The target is a tail fiber assembly protein.

Target sequence: MSDFNYSFSPSNCAFYANTLKETYYAPANDWPSDAFEVSDDVTNEFTAQPPNGKKLGVVDGLPVWIDVPPPTQEELTAENELIKCRLRTVADAEIAWRQDAVETGIASGEETAVLAEWKKYRVLLMRVDTAKPEWPTVPDVQAS

Starting minibinder sequence: PFYFRLIKKKNKKKNYKKLRKLVNKYYPGKYQYIGDEELLELVFRDPKLAEIAREFEKYLESQ

Predicted complex (target, then binder):
């Protein structure tokens, strides 16, 4: 029996149980070739909740806590694309039923006015540059 | 254990994703650096994680 319960794979940046090596990983040919045995103290430290602002990294083949890098411009733009998609979905929903009311001739004056506000909002929203977003003000909708 | 029946199917990745979501709900960021099989075994063996095990069993039964 090994004195070590876990091995660390630098390439996968992850810890694997030695008891599963022969029973699960070897038959599947899935045991990381660079994995090496580590103490329980090391495993417990690096599988616990990371310190604030840290993530697991590898230095000289060893696990260490490293700073979480700031998001790249590409990552920030991607997050803004998601925000824009969610805001568009809301606008589509607010427009759809009010457009139906107008088209069937039963829209109230308020429903017609709010529809125009949401349509203007949606146009402005589609023009937002997600690399440098300037979000339009969401229309204020009152319960009837 | 009964949970190995599900890890042999095409739902394996989906099920481990759900397991990690459940673990992260109760212990954000903890256990993210152990393997999927190791996490599954831990959840069902560790009494501190029993609530997660019960929720995961309910999820598996609903599939």
């Amino acid at each position: 029996m090994s004195d070590f319960n876990y091995s660390f794979s630098p390439s996968n940046c992850a810890f694997y149980a030695n008891t599963l090596k022969e029973t699960y990983y070897a038959p599947a040919n899935d045991w990381p070739s660079d994995a090496f045995e580590v103490s329980d103290d090391v495993t417990n430290e690096f599988t616990a909740q990371p310190p604030n602002g840290k993530k697991l990294g590898v230095v000289d083949g060893l696990p260490v806590w490293i700073d979480v890098p700031p998001p790249t411009q590409e990552e920030l733009t991607a997050e803004n694309e998601l925000i824009k998609c969610r805001l568009r979905t809301v606008a589509d929903a607010e427009i759809a039923w009010r457009q139906d009311a107008v088209e069937t001739g039963i829209a109230s004056g308020e429903e017609t006015a709010v529809l125009a506000e949401w349509k203007k909002y949606r146009v402005l929203l589609m023009r937002v540059d997600t690399a440098k977003p300037e979000w339009p003000t969401v229309p204020d909708v009152q319960a009837s | 254990p009964f949970y190995f029946r599900l890890i042999k199917k095409k739902n394996k990745k989906k099920n481990y994703k759900k397991l990690r979501k459940l673990v992260n709900k109760y212990y954000p960021g903890k256990y993210q650096y152990i393997g999927d099989e190791e996490l599954l075994e831990l959840v069902f063996r560790d009494p501190k994680l029993a609530e997660i095990a019960r929720e995961f069993e309910k999820y598996l039964e609903s599939q």

All structures and binding outcomes here are computed predictions, and none has been measured.

The first variant combines K12R and G29A. Binder Lys12, in helix 2, hydrogen-bonds to target Tyr24, while the loop residue Gly29 grazes target Ala48, Gln49 and Pro50. The pair scores far below the starting design, which remains the current lead. The variant cannot be placed reliably on the target, so no contacts explain the drop.

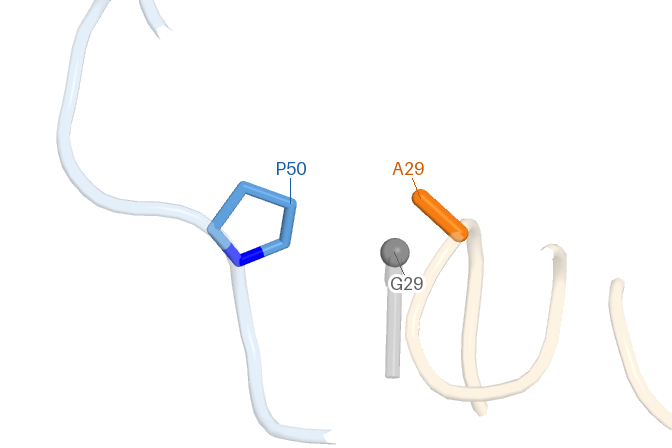
G29A is shown near target Pro50, with the old residue in gray, the new one in orange and the target in blue. These views use one predicted model apiece and draw its polar contacts as dashes; the discussion ignores those that don't recur across predictions.

I34L changes a binder loop residue that rests against target Thr47. The calculation strongly disfavors it and finds no dependable bound arrangement. Leucine merely moves the side chain's branch point, so the starting interface may be easy to upset.

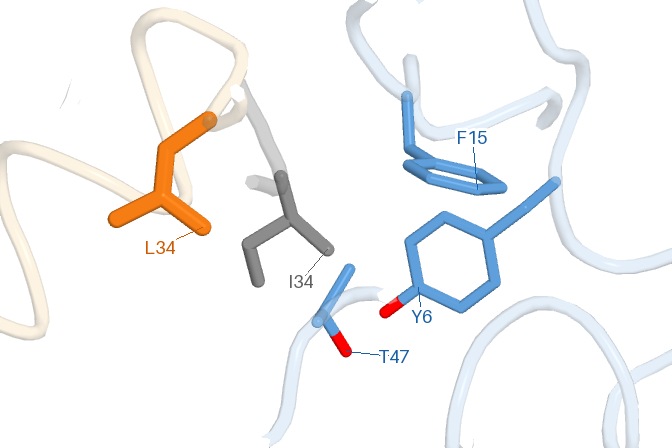
I34L is shown with target Tyr6, Phe15 and Thr47.

Y33F comes with E41M. Binder Tyr33 pairs its backbone with target Phe15, lies against Leu56 and Trp65, and hydrogen-bonds to the Leu56 backbone. Binder Glu41, in helix 3, only brushes target Leu20. Together the changes are expected to hurt badly, and the binding mode becomes uncertain. Losing the tyrosine hydroxyl could remove the bond to Leu56, though the methionine may also matter.

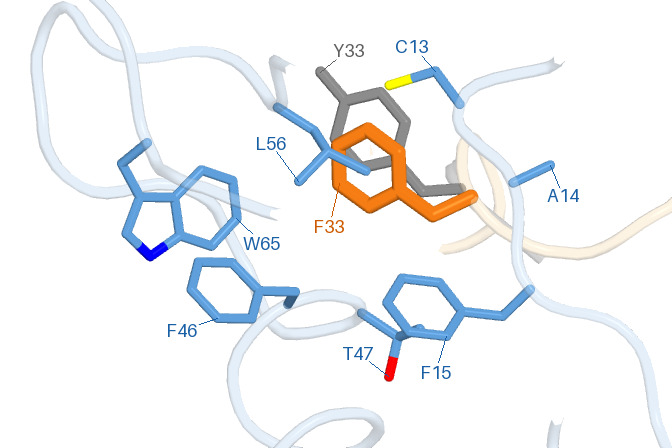
Y33F is shown among target Phe15, Phe46, Leu56 and Trp65.

K30N and Q32F alter the binder loop where Lys30 leans on target Ala48 and Gln49, and Gln32 skims target Pro50. This variant falls far below the current lead. With no trustworthy complex, the cause remains open.

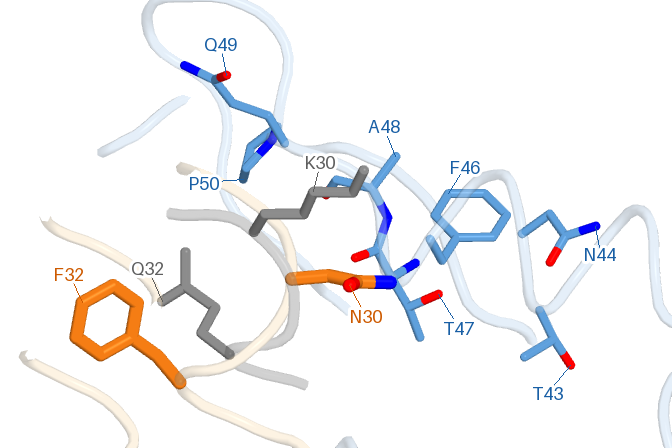
K30N and Q32F are overlaid on the earlier pose, beside target Ala48, Gln49 and Pro50.

K30E reverses the charge next to target Ala48 and Gln49, while G35A adds a methyl group where the binder backbone bonds to that of target Phe15. The combination is heavily disfavored. Its placement is unresolved, and neither change can be blamed alone.

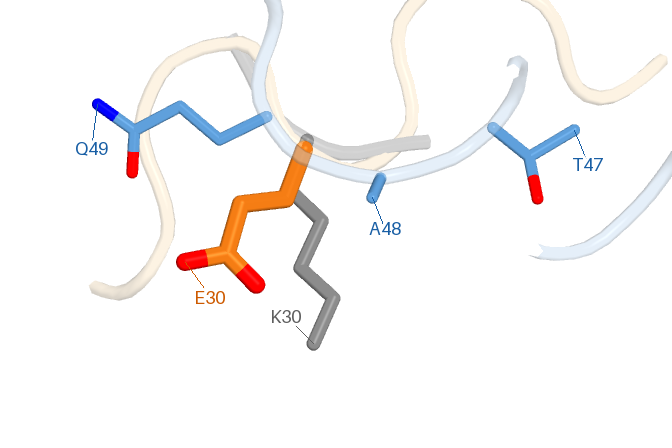
K30E is overlaid on the earlier pose, beside target Thr47, Ala48 and Gln49.

E37A shortens a glutamate in binder helix 3 that sits against target Tyr24. It scores far above the starting design and becomes the current lead. Alanine keeps that contact, binder Phe4 now meets target Leu20, and binder Tyr16 hydrogen-bonds to target Tyr24, although binder Lys30 loosens from target Gln49. In this sequence, removing a long, charged side chain plausibly lets the neighboring helices settle against the target.

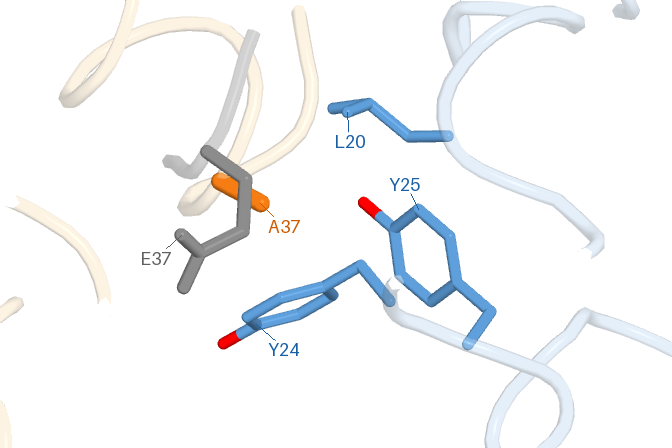
E37A is shown with target Leu20, Tyr24 and Tyr25.

K30Y and E41A replace binder residues in glancing contact with target Gln49 and Leu20, respectively. The variant scores about level with the current lead and is not kept. The new tyrosine covers target Ala48 and Gln49, while the alanine has no lasting contact. A gain and a loss may cancel, or both may be unimportant.

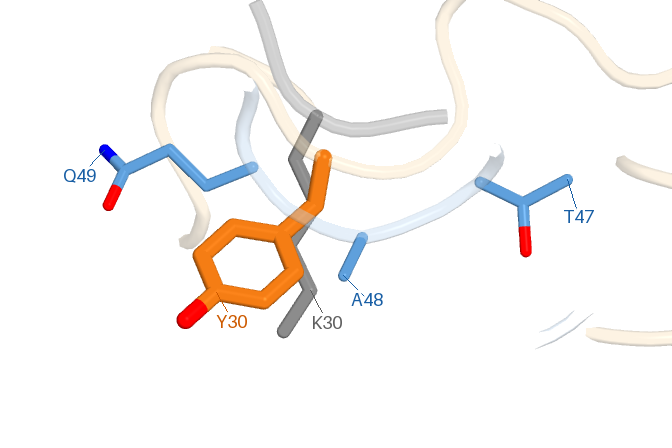
K30Y is shown with target Thr47, Ala48 and Gln49.

K12E is paired with K30F. In the current lead, binder Lys12 forms a salt bridge with target Asp30, and binder Lys30 just reaches target Gln49. The calculation favors the pair, and both changes are carried forward. The new phenylalanine lies across target Ala48 and Gln49, whereas the glutamate gives up the salt bridge and only grazes target Tyr24. The ring's broad nonpolar face is a likely benefit, but its effect is not isolated.

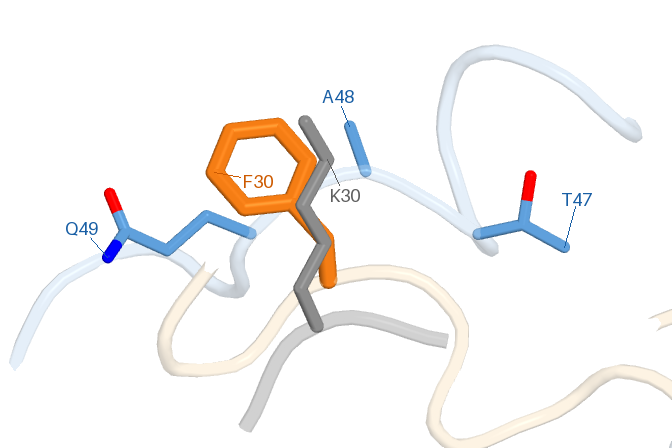
K30F is shown with target Thr47, Ala48 and Gln49.

G35S and E38S come next. Binder Gly35 makes a backbone bond to target Phe15. Binder Glu38 touches target Tyr6, Tyr16, Ala17, Leu20 and Tyr25, hydrogen-bonding to Tyr25 and the Ala17 backbone. The changes are expected to help, and the variant becomes the current lead.

Binder Ser35 keeps the backbone pairing, meets target Tyr16 and takes over the bond to Tyr25. Binder Ser38 still touches target Tyr16 and Ala17 and retains the Ala17 bond. Binder Ile34 shifts from target Thr47 to Tyr6, while binder Ala37 and Glu41 settle against target Tyr25 and Leu20, respectively. The serines may divide the glutamate's hydrogen bonding between them without the cost of burying a charge.

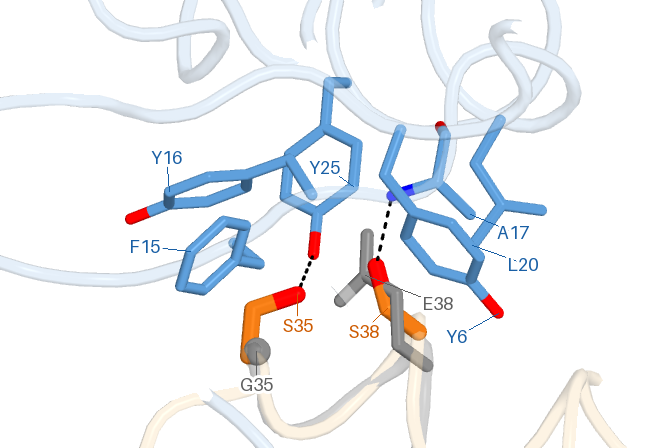
G35S and E38S are shown with target Phe15, Tyr16, Ala17 and Tyr25.

F30V and A37T introduce beta-branched side chains where binder Phe30 covers target Ala48 and Gln49, and binder Ala37 touches target Tyr24 and Tyr25. The result scores far below the current lead. Valine keeps both neighbors, and threonine touches target Tyr24 and bonds to Tyr25, but the backbone of binder Pro28 loses its hydrogen bond to target Gln49. A shifted loop or crowding beside the tyrosines could be responsible.

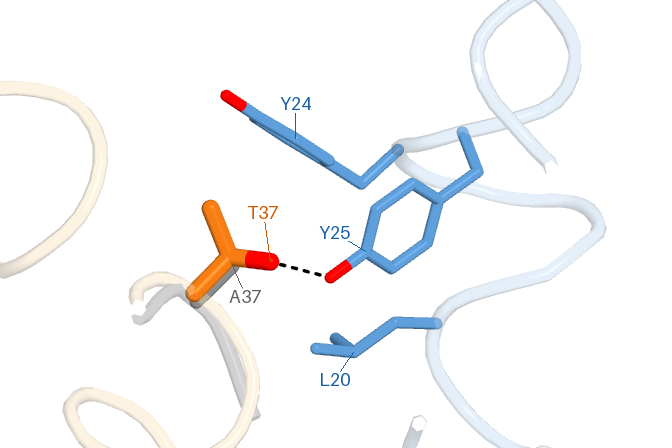
A37T is shown with target Leu20, Tyr24 and Tyr25.

F30E puts a charge in place of the ring on target Ala48 and Gln49, and L42I alters a helix 3 residue at the fringe of target Tyr6. The calculation disfavors the pair. Isoleucine stays peripheral, and glutamate holds only target Gln49. The binder's Pro28 bond disappears, as does the contact of its Ser38 with target Tyr16. New bonds from binder Glu12 and Tyr16 to target Tyr24 apparently do not compensate.

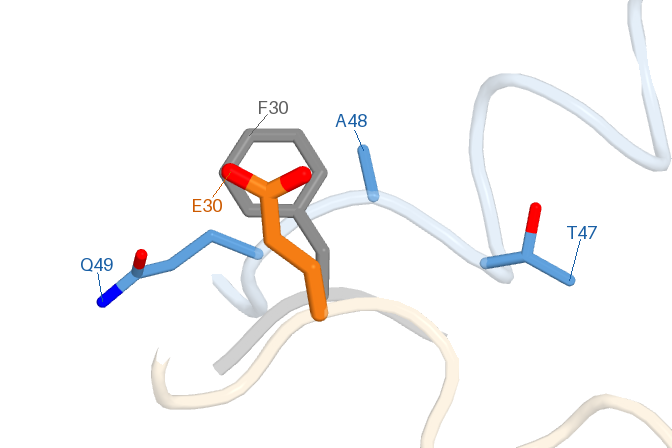
F30E is shown with target Thr47, Ala48 and Gln49.

Y33V and L42M replace the binder tyrosine lying against target Leu56 and Trp65 and the leucine skimming target Tyr6. They are expected to hurt. Valine preserves the backbone pairing and touches target Phe15, Thr47 and Leu56, but loses Trp65 and the Leu56 hydrogen bond. Those losses probably outweigh the methionine's closer fit against target Tyr6.

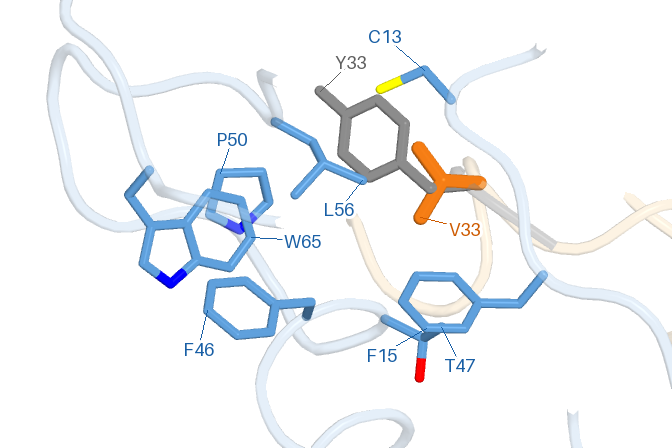
Y33V is shown among target Phe15, Thr47, Leu56 and Trp65.

S35D and A37E add acidic groups where binder Ser35 engages target Phe15, Tyr16 and Tyr25, and binder Ala37 meets target Tyr24 and Tyr25. The calculation is essentially indifferent, so the current lead stands. Aspartate preserves the serine's bonds, glutamate touches only target Tyr25, and binder Ser38 gains bonds to that tyrosine. The cost of glutamate at position 37 therefore seems to depend on its neighbors.

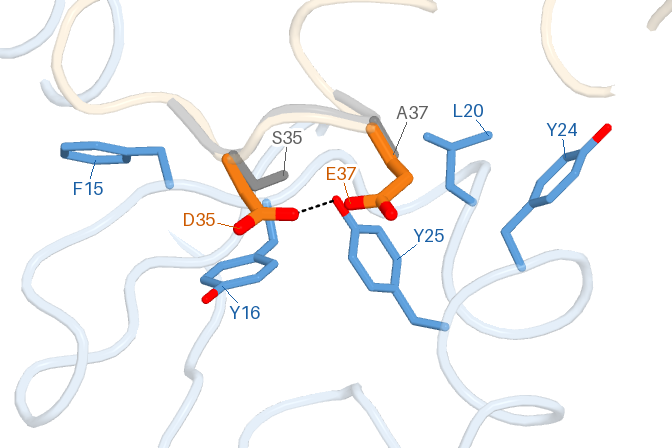
S35D and A37E are shown with target Phe15, Tyr16, Tyr24 and Tyr25.

Y31R accompanies R45F. Binder Tyr31 pairs its backbone with target Thr47, and binder Arg45, in helix 3, hydrogen-bonds to target Tyr6. This variant is strongly disfavored. The new arginine keeps the pairing and adds bonds to target Asn44 and Thr47, but the phenylalanine finds no stable partner. Binder Pro28 and Phe30 also lose their hold on the target, suggesting that the added bonds cannot make up for a displaced loop and the lost link to Tyr6.

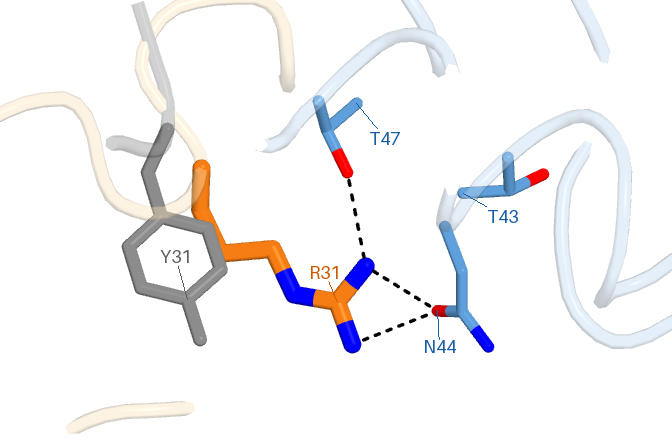
Y31R is shown with target Thr43, Asn44 and Thr47.

I34L returns, with binder Ile34 now resting on target Tyr6. It scores about the same as the current lead and is not adopted. Leucine reaches target Tyr6, Phe15 and Thr47 with no clear predicted benefit. The interface may now be secure enough to absorb a change that the starting design could not.

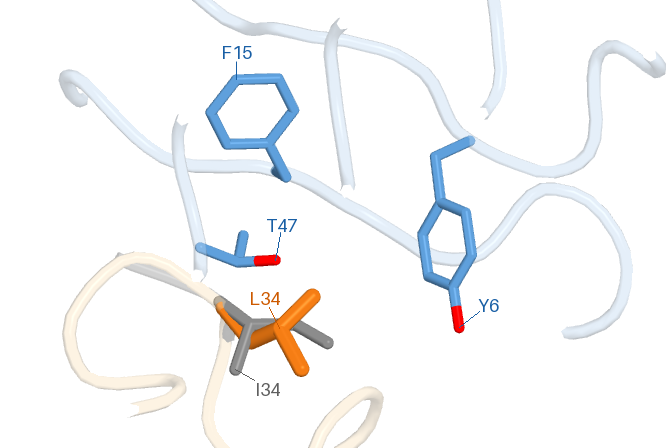
I34L is shown beside target Tyr6, Phe15 and Thr47.

Y16R changes a binder helix 2 residue that brushes target Tyr24, while F30L replaces the ring over target Ala48 and Gln49. The variant scores below the current lead. Arginine remains marginal, leucine touches only target Ala48, and binder Pro28 again loses its bond to target Gln49. Weaker support for the loop is a plausible cause, though the arginine may contribute.

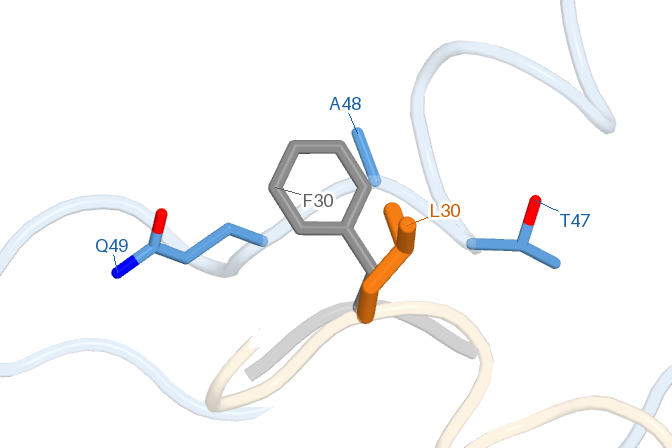
F30L is shown with target Thr47, Ala48 and Gln49.

Y33V is combined with S38W. Binder Tyr33 engages target Phe15, Leu56 and Trp65, and binder Ser38 fits against target Tyr16 and Ala17. The changes are expected to hurt severely, and no reliable complex emerges. Because the earlier Y33V variant kept its placement, the bulky tryptophan may be adding a clash.

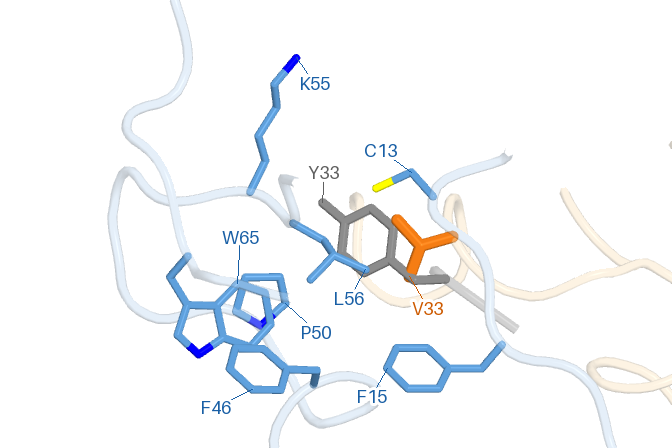
Y33V is shown among target Phe15, Pro50, Leu56 and Trp65.

The best design overall carries K12E, K30F, G35S, E37A and E38S. It scores far above the start, and its interface is predicted with confidence.

Final sequence: PFYFRLIKKKNEKKNYKKLRKLVNKYYPGFYQYISDASLLELVFRDPKLAEIAREFEKYLESQ

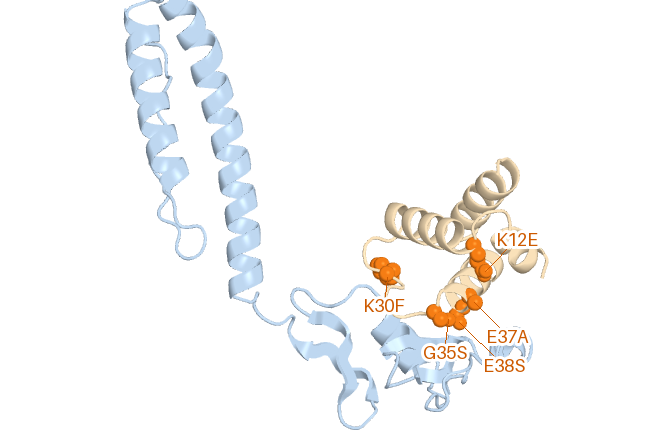
The final complex is shown with the target in pale blue, the binder in pale orange and the side chains that differ from the start as orange spheres.

The predictions favor a binder loop that pairs its backbone with the target, through position 31 to target Thr47 and positions 33 and 35 to target Phe15. Binder position 33 is best left as tyrosine, which reaches target Trp65 and bonds to the Leu56 backbone. At binder position 30, phenylalanine covers target Ala48 and Gln49 and may support the neighboring Pro28 bond. Position 34 accepts either isoleucine or leucine in the final background.

Around target Tyr16, Ala17, Tyr24 and Tyr25, the calculation favors small binder residues: hydrogen-bonding serines at 35 and 38 and alanine at 37, although an acidic pair at 35 and 37 is tolerated. Binder Phe4 and Glu41 flank target Leu20, and binder Arg45 bonds to target Tyr6. The predictions argue against trading Phe30 for valine, leucine or glutamate, replacing Tyr33, placing threonine at 37 or tryptophan at 38, and combining Y31R with R45F. Each of these cautions rests on paired changes, so the share owed to any one residue remains uncertain.